# Fitting a nanobody to a DUF4174 domain

A charged protein surface poses a chemical problem: its groups are already well solvated, so a binder must repay the cost of displacing water. Our site, on a DUF4174 domain-containing protein from Ekhidna sp., mixes lysine- and arginine-rich helices with strands and loops that offer nonpolar side chains and backbone hydrogen bonds.

Target sequence: MNPVNTHQWKERVLIVTASSPASIGYRRQERLLTKGKKGMKERNLVIYRLYIDHWLDPENQLMSIKDARAIYNAYAIDPDTFSVLLIGKDGSIKMRKDDIISTREIFQLIDSMPMRQQEMRRSKKPDQN

Starting nanobody (VHH): QVQLVESGGGLVQAGGSLRLSCAASGFTFSKANMWWYRQAPGKEREWVAAIMGYTGLTWYADSVKGRFTISRDNAKNTVYLQMNSLKPEDTAVYYCNVEIIDRYGFIDDYWGQGTQVTVSA

Backbone model:
């Protein structure tokens, strides 16, 4: 059972795969995500962190090896390489990168999607026509 | 709120040892990833060691590997840095850092005030 499916139609999911929490490439990516935290939360993003030897869900809880394998298999993730995946609210992969991605790139991609544009229109509509 | 207080710094001769402590409060310590950084005069702050909350796994910068050991005591909400075989180039202010992950997976990080370590030749 792929635990990422629990977010379908509620959150967008960012999956960051790295060798360890201390690796240089991962630390750079993490710093970028931290700087863009407000905008990512506004777009309903949650973050999974997959390391070679332990796996964290968005609530910072340890996941089992069975759940981690389900995620690796569902999205064809190579656990030995750094990668960033964006999963849309419909559960489909919207982006896959094996290198650092800026929050600007993440926001531009999400904001181009019809569902996101609908969300922005609904949140800005006055209560009365 | 979140507080980190380093202690245990001081003056020591080259080849000597020191044990730094970082007392933590204001968050769930056992789940938090803890980091040590240092900053020498005129240099940028650099990472030294890390210890994970859940797994207890540790990582070290190459410059300190084999000489320094990071550890934690969850009952005392304290992280330690055992520094052995100290060299003059280890002279720096040492900072404790915590990464707190919120319920969406985003990091807030916090810093202590630092403790001075001076290693004489």
């Amino acid at each position: 059972m792929n635990p990422v499916n629990t977010h379908q139609w509620k959150e967008r999911v960012l999956i960051v795969t790295a060798s360890s929490p201390a690796s240089i490439g991962y630390r750079r990516q993490e710093r970028l995500l931290t700087k863009g935290k407000k905008g990512m939360k506004e777009r309903n993003l949650v973050i999974y962190r997959l390391y070679i030897d332990h796996w964290l869900d968005p609530e910072n809880q340890l996941m089992s090896i069975k759940d981690a394998r389900a995620i690796y298999n569902a999205y064809a993730i190579d656990p030995d390489t750094f990668s960033v995946l964006l999963i849309g609210k419909d559960g489909s992969i919207k982006m896959r990168k094996d290198d650092i991605i800026s929050t600007r790139e993440i926001f531009q991609l999400i904001d181009s999607m019809p569902m996101r544009q609908q969300e922005m229109r609904r949140s800005k509509k006055p209560d009365q026509n | 709120q979140v507080q980190l207080v380093e202690s245990g710094g001081g003056l020591v001769q080259a080849g000597g040892s020191l044990r730094l402590s970082c007392a933590a409060s204001g968050f769930t310590f056992s789940k938090a990833n803890m980091w040590w950084y240092r900053q020498a005069p005129g240099k940028e702050r650099e990472w030294v060691a890390a210890i994970m909350g859940y797994t207890g796994l540790t990582w070290y910068a190459d410059s300190v590997k084999g000489r320094f050991t990071i550890s934690r005591d969850n009952a005392k909400n304290t992280v330690y840095l055992q520094m052995n075989s100290l060299k003059p180039e280890d002279t720096a202010v040492y900072y404790c850092n915590v990464e707190i992950i919120d319920r969406y997976g985003f990091i807030d990080d916090y810093w202590g005030q630092g403790t001075q370590v001076t290693v004489s030749a």

All structures and binding effects here are predicted; none come from measurements. Numbering is sequential along each chain, with no antibody scheme applied. Every edit is in the binder, and each trial is compared with the parent, the best design so far.

## Trial 1: Ile107Met

For Ile107Met, the predicted consequence is that binding worsens. In the parent, this CDR3 isoleucine rests against the target's Glu30, and its backbone hydrogen-bonds to Lys37. The variant cannot be placed reliably, so the cause is unclear. The starting design remains the parent.

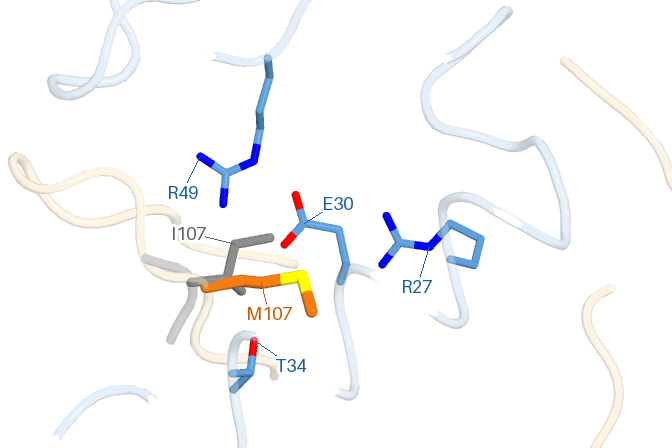
Ile107Met near Arg27, Glu30, Thr34 and Arg49, with the old side chain gray, the new one orange and target residues blue. Here and below, any dashes link polar atoms that lie close in one sampled model; the text counts only contacts that most of the models share.

## Trial 2: Trp35Phe, Leu57Trp, Asp102Pro

With Trp35Phe, Leu57Trp and Asp102Pro, predicted affinity falls far below the parent's. Trp35 in CDR1 lies against the target's Ala22 and Arg27, Leu57 in CDR2 grazes Asp53 and His54, and Asp102 in CDR3 pairs with Lys41. The edits shrink one side chain, enlarge another and remove a charge. No dependable complex emerges, and we cannot apportion blame.

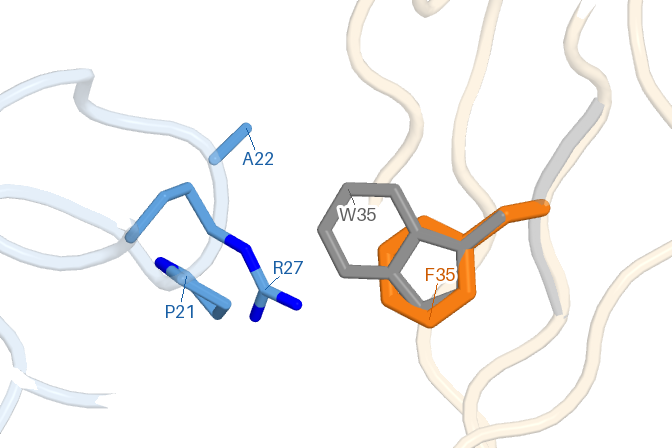
Trp35Phe laid onto the parent's pose, beside the target's Pro21, Ala22 and Arg27.

## Trial 3: Phe106Val

Swapped into the parent, Phe106Val severely impairs modelled binding. The CDR3 phenylalanine nestles among the target's Lys37, Met40, Lys41, Leu45 and Ile47, where the lysines' hydrocarbon stems can extend a greasy patch. The variant's position is uncertain, but valine is probably too short to fill this space.

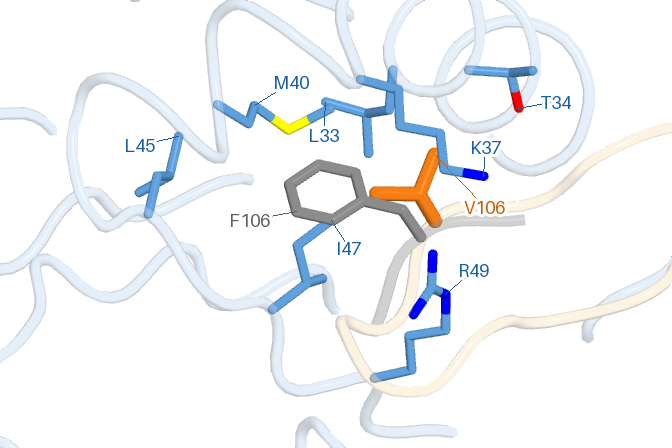
Phe106Val among target residues including Lys37, Met40, Leu45 and Ile47.

## Trial 4: Trp35Phe, Asp108Ser

The Trp35Phe, Asp108Ser variant looks, by prediction, like a far worse binder than the parent. It puts a smaller ring in the position facing the target's Ala22 and Arg27, and removes the CDR3 carboxylate that pairs with Lys37. No convincing arrangement is found, and either edit could be responsible.

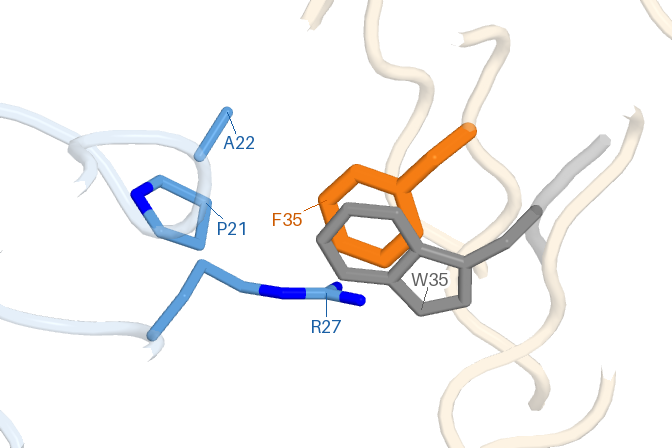
Trp35Phe beside the target's Pro21, Ala22 and Arg27.

## Trial 5: Arg103Leu

The Arg103Leu form is predicted to grip the target much less tightly. This CDR3 arginine only brushes the target's Pro58 and Glu59, and the variant has no trustworthy placement. Such light contact does not explain so large a loss.

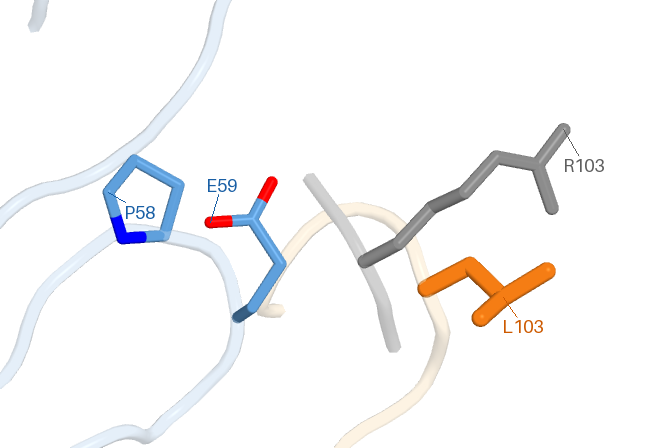
Arg103Leu near the target's Pro58 and Glu59.

## Trial 6: Asp108Leu

Relative to the parent, Asp108Leu makes the computed interaction far weaker. Leucine resembles aspartate in shape but cannot form its salt bridge with the target's Lys37. Although the variant's geometry is unresolved, this single edit suggests that the charge matters.

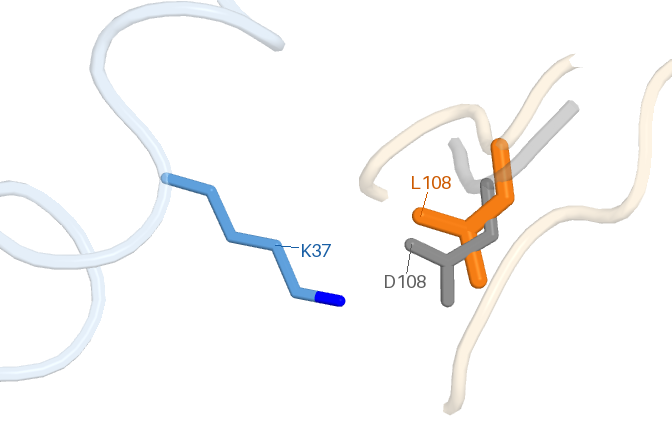
Asp108Leu beside the target's Lys37.

## Trial 7: Tyr54Val, Tyr104Asn, Gly105Tyr

For Tyr54Val, Tyr104Asn and Gly105Tyr, predicted binding worsens sharply, with no reliable complex. Tyr54 in CDR2 covers the target's Leu56, Asn60, Gln61 and Leu62. In CDR3, Tyr104 meets Lys41 and Val46 and makes a backbone hydrogen bond with Ile47, while the Gly105 backbone bonds to Arg49 and Pro58. A bulky ring replacing glycine could crowd this close approach, though the edits are not separated.

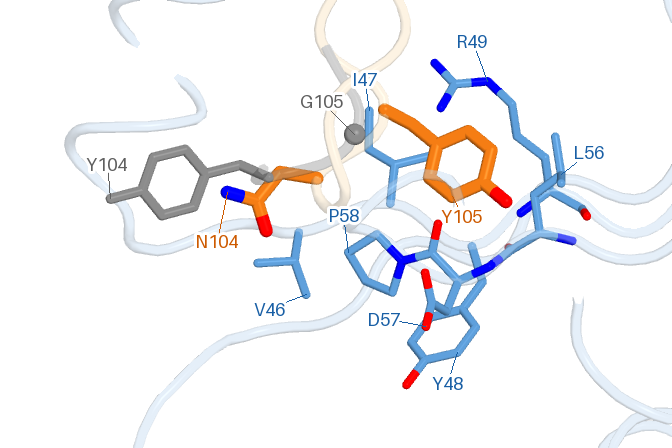
Gly105Tyr and Tyr104Asn laid onto the parent's pose, near the target's Val46, Ile47, Arg49 and Pro58.

## Trial 8: Gly105Pro, Phe106Glu, Ile107Glu

With Gly105Pro, Phe106Glu and Ile107Glu, modelled affinity is greatly diminished, and the binder finds no settled position. Each edit has a plausible cost. Proline lacks glycine's backbone NH, Glu106 brings charge to the patch around the target's Met40 and Ile47, and Glu107 could repel the target's Glu30.

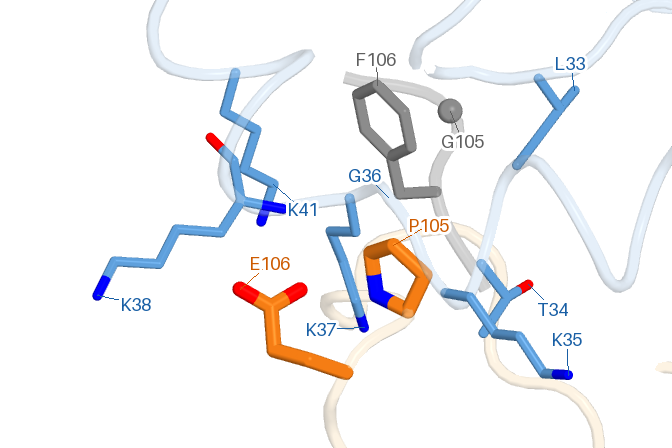
Phe106Glu and Gly105Pro laid onto the parent's pose, near the target's Thr34, Lys37 and Lys41.

## Trial 9: Arg103Glu, Phe106Leu

Swapped into the parent, Arg103Glu and Phe106Leu badly impair predicted binding. One reverses a charge near the target's Glu59, and the other trims the side chain facing Met40 and Ile47. With no credible structure, their contributions remain unknown.

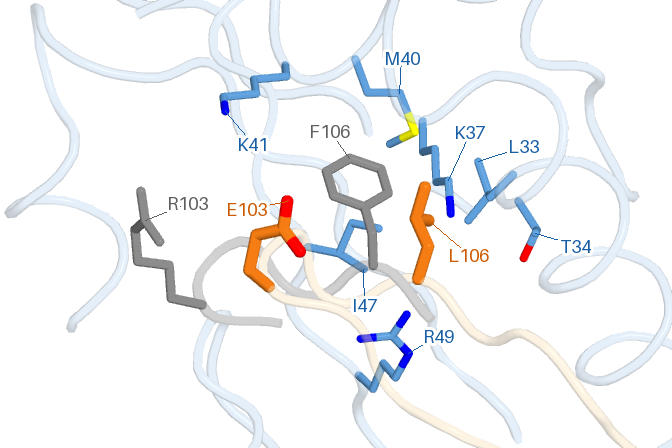
The Phe106Leu, Arg103Glu variant near the target's Lys37, Met40, Lys41 and Ile47.

## Trial 10: Gly105Ser, Phe106Leu

The Gly105Ser, Phe106Leu variant looks like a much worse binder in the model, which cannot place it with confidence. Even serine may restrict the backbone geometry that lets Gly105 reach the target's Arg49 and Pro58. Leucine again comes with another edit, so neither is judged alone.

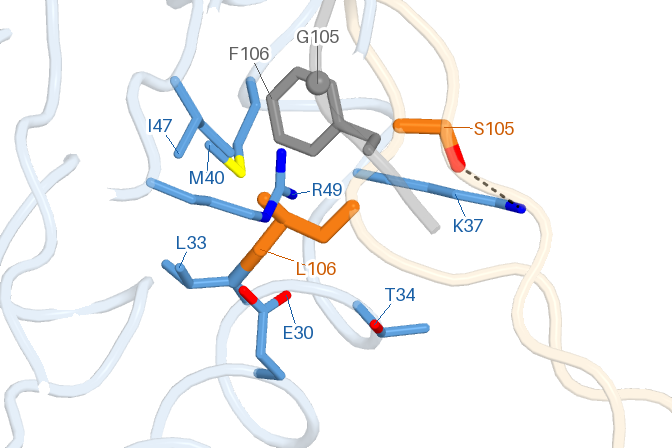
Phe106Leu and Gly105Ser near the target's Met40, Ile47 and Arg49.

## Trial 11: Leu57Glu, Glu99Gly, Asp108Lys

The Leu57Glu, Glu99Gly, Asp108Lys form is expected to grip far less tightly, and its placement is uncertain. Glu57 adds an acid near the target's Asp53, and Gly99 in CDR3 gives up a salt bridge to Arg27. Lys108 puts a positive charge where aspartate paired with the target's Lys37. A cost there would agree with Asp108Leu, but all three edits may contribute.

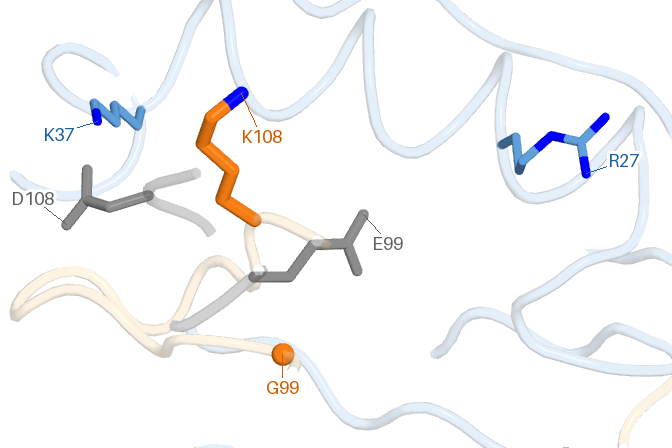
Glu99Gly and Asp108Lys with the target's Arg27 and Lys37.

## Trial 12: Asp102Thr

Relative to the parent, Asp102Thr makes the predicted interaction weaker. The salt bridge to the target's Lys41 disappears, and threonine merely skims Pro58. The binder's Phe106 also leaves Leu45. Trp35, Tyr104 and Ile107 gain contacts with Pro21, Pro58 and Arg49 respectively, but these apparently do not compensate.

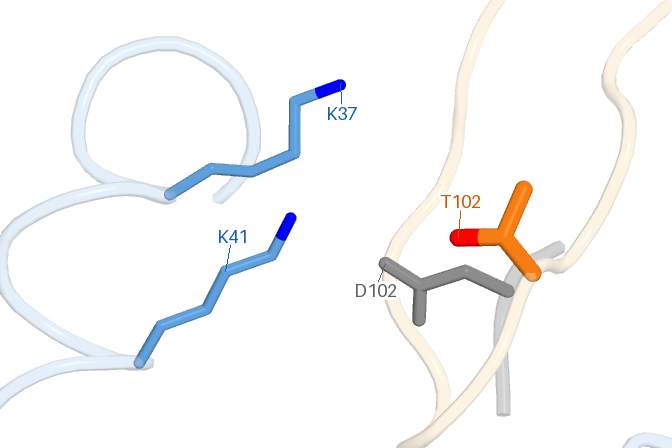
Asp102Thr near the target's Lys37 and Lys41.

## Trial 13: Tyr104Glu, Ile107Leu

For Tyr104Glu and Ile107Leu, computed binding worsens. Glu104 forms salt bridges with the target's Lys37 and Lys41, but loses tyrosine's Val46 contact and backbone bond to Ile47. Leu107 stays against Glu30, while its backbone bond moves from Lys37 to Thr34.

Elsewhere, the binder's Asp102 parts from Lys41, Gly105 from Pro58 and Phe106 from Leu45, while Trp35, Tyr37 and Leu57 gain contacts. The new ion pairs seem not to repay the disturbance to CDR3.

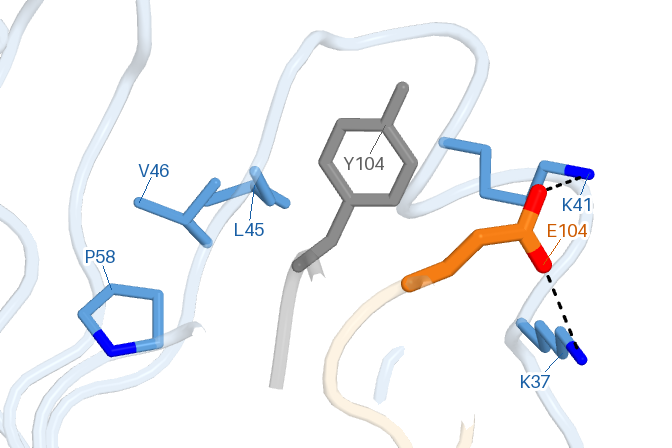
Tyr104Glu near the target's Lys37, Lys41 and Val46.

## Trial 14: Arg103Gln

With Arg103Gln, predicted affinity stays about level with the parent's. Glutamine grazes the target's Pro58 and Glu59 just as arginine does, so a positive charge appears unnecessary here. The edit is not carried forward.

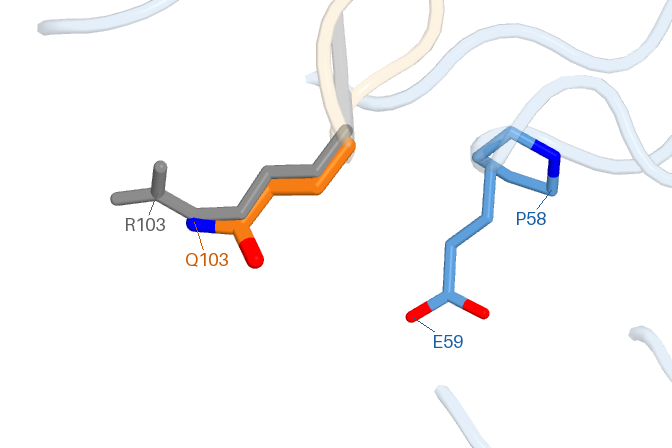
Arg103Gln beside the target's Pro58 and Glu59.

## Trial 15: Arg103His

Swapped into the parent, Arg103His impairs modelled binding. The light touch on the target's Pro58 and Glu59 is unchanged, so contacts offer no explanation. Taken with leucine and glutamine, the result may reflect a preference for a flexible, polar side chain.

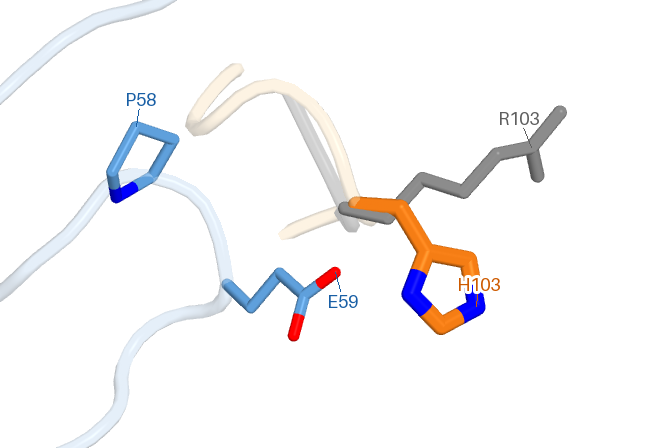
Arg103His beside the target's Pro58 and Glu59.

## Trial 16: Tyr54Leu

The Tyr54Leu variant looks like a better binder than the parent in the prediction. Leucine keeps contact with the target's Asn60 and Leu62, but gives up Leu56 and Gln61, along with tyrosine's hydrogen bonds to Gln61 and the Asn60 backbone.

Meanwhile, the binder's Thr55 reaches Leu62, Trp35 reaches Pro21, and Tyr37 hydrogen-bonds to Arg27. A smaller side chain may let the surrounding surface seat better. This variant becomes the parent.

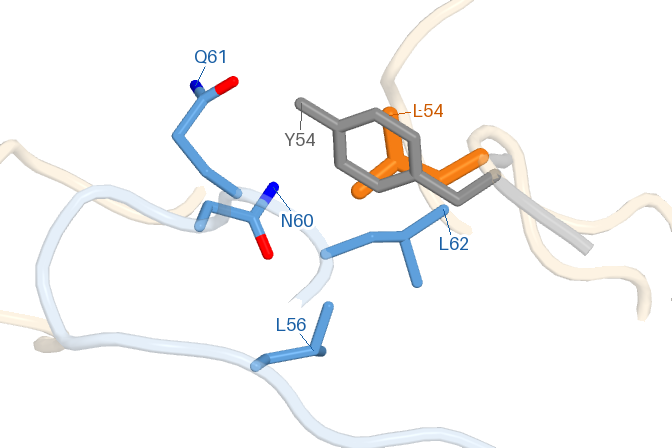
Tyr54Leu beside the target's Leu56, Asn60, Gln61 and Leu62.

## Trial 17: Met34Val, Ile101Phe

The Met34Val, Ile101Phe form is predicted to grip the target more tightly. Position 34 in CDR1 makes no lasting target contact with either residue. In CDR3, Phe101 retains isoleucine's contact with the target's Asn60 and adds Arg49, while Leu54 shifts from Asn60 to Gln61.

An aromatic face suits arginine's flat, charged group, which could explain the gain, though Val34 may act indirectly. Both edits are carried forward.

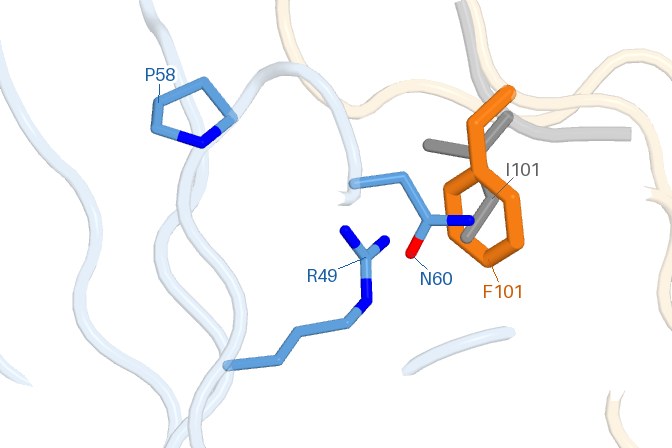
Ile101Phe near the target's Arg49, Pro58 and Asn60.

## Trial 18: Glu99Pro, Phe106Leu, Ile107Ala

Relative to the parent, Glu99Pro, Phe106Leu and Ile107Ala make the computed interaction stronger. Pro99 abandons the salt bridge to the target's Arg27. Leu106 keeps Lys37, Met40, Lys41 and Ile47 but loses Leu45. Ala107 lacks the earlier backbone bond to Lys37 and only skirts Glu30, Thr34 and Lys37.

The binder's Asp102 now pairs with Lys37, Asp108 lies closer against that lysine, and framework Trp47 meets Arg27. Tyr37 loses Arg27, and Phe101 loses Asn60. Proline may stiffen CDR3 while smaller side chains let it settle, but no edit can be credited alone. All three are kept. Leu106 also appears in trials 9 and 10, so its effect may depend on context, or its partners there may be at fault.

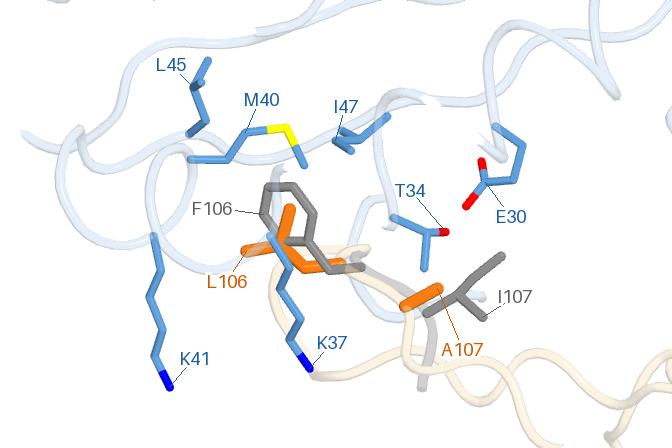
Phe106Leu and Ile107Ala near the target's Glu30, Thr34, Lys37, Met40 and Ile47.

## The final design

The best design carries Met34Val, Tyr54Leu, Glu99Pro, Ile101Phe, Phe106Leu and Ile107Ala. Its interface is confidently modelled, and it is predicted to bind far better than the start.

Final sequence: QVQLVESGGGLVQAGGSLRLSCAASGFTFSKANVWWYRQAPGKEREWVAAIMGLTGLTWYADSVKGRFTISRDNAKNTVYLQMNSLKPEDTAVYYCNVPIFDRYGLADDYWGQGTQVTVSA

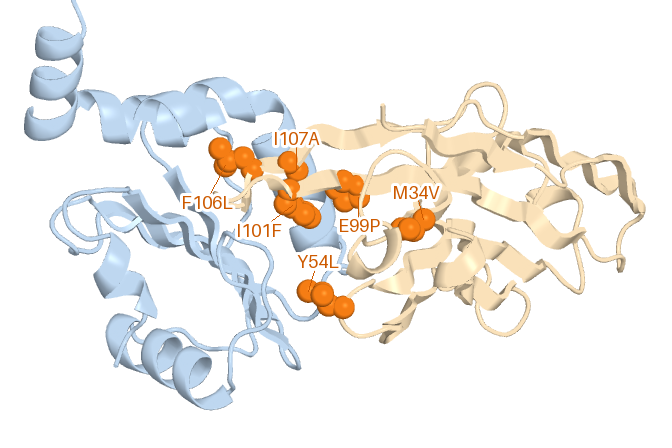
The final complex, with the target pale blue, the binder pale orange and side chains that differ from the start as orange spheres.

## What this target wants

The predictions favor a CDR3 that keeps Tyr104 and Gly105, whose backbone bonds to the target's Ile47, Arg49 and Pro58. Binder position 106 suits a sizeable hydrophobe against Met40 and Ile47: phenylalanine, or leucine in the final setting. Acids at 102 and 108 complement the target's lysines, both ending at Lys37. Phe101 against Arg49, Pro99 and Ala107 are favored within their tested combinations.

Outside CDR3, the preferred design lays Trp35, Trp47, Met52 and Trp59 over the surface around the target's Pro21 and Ala22, with Leu54 and Thr55 against Leu62.

The predictions argue against removing either aspartate, and against valine at 106, methionine at 107, or leucine or histidine at 103. Every variant replacing Gly105 or Trp35 also fares poorly, though always alongside other edits. Overall, they appear to favor a close fit over extra polar bonds that disturb it.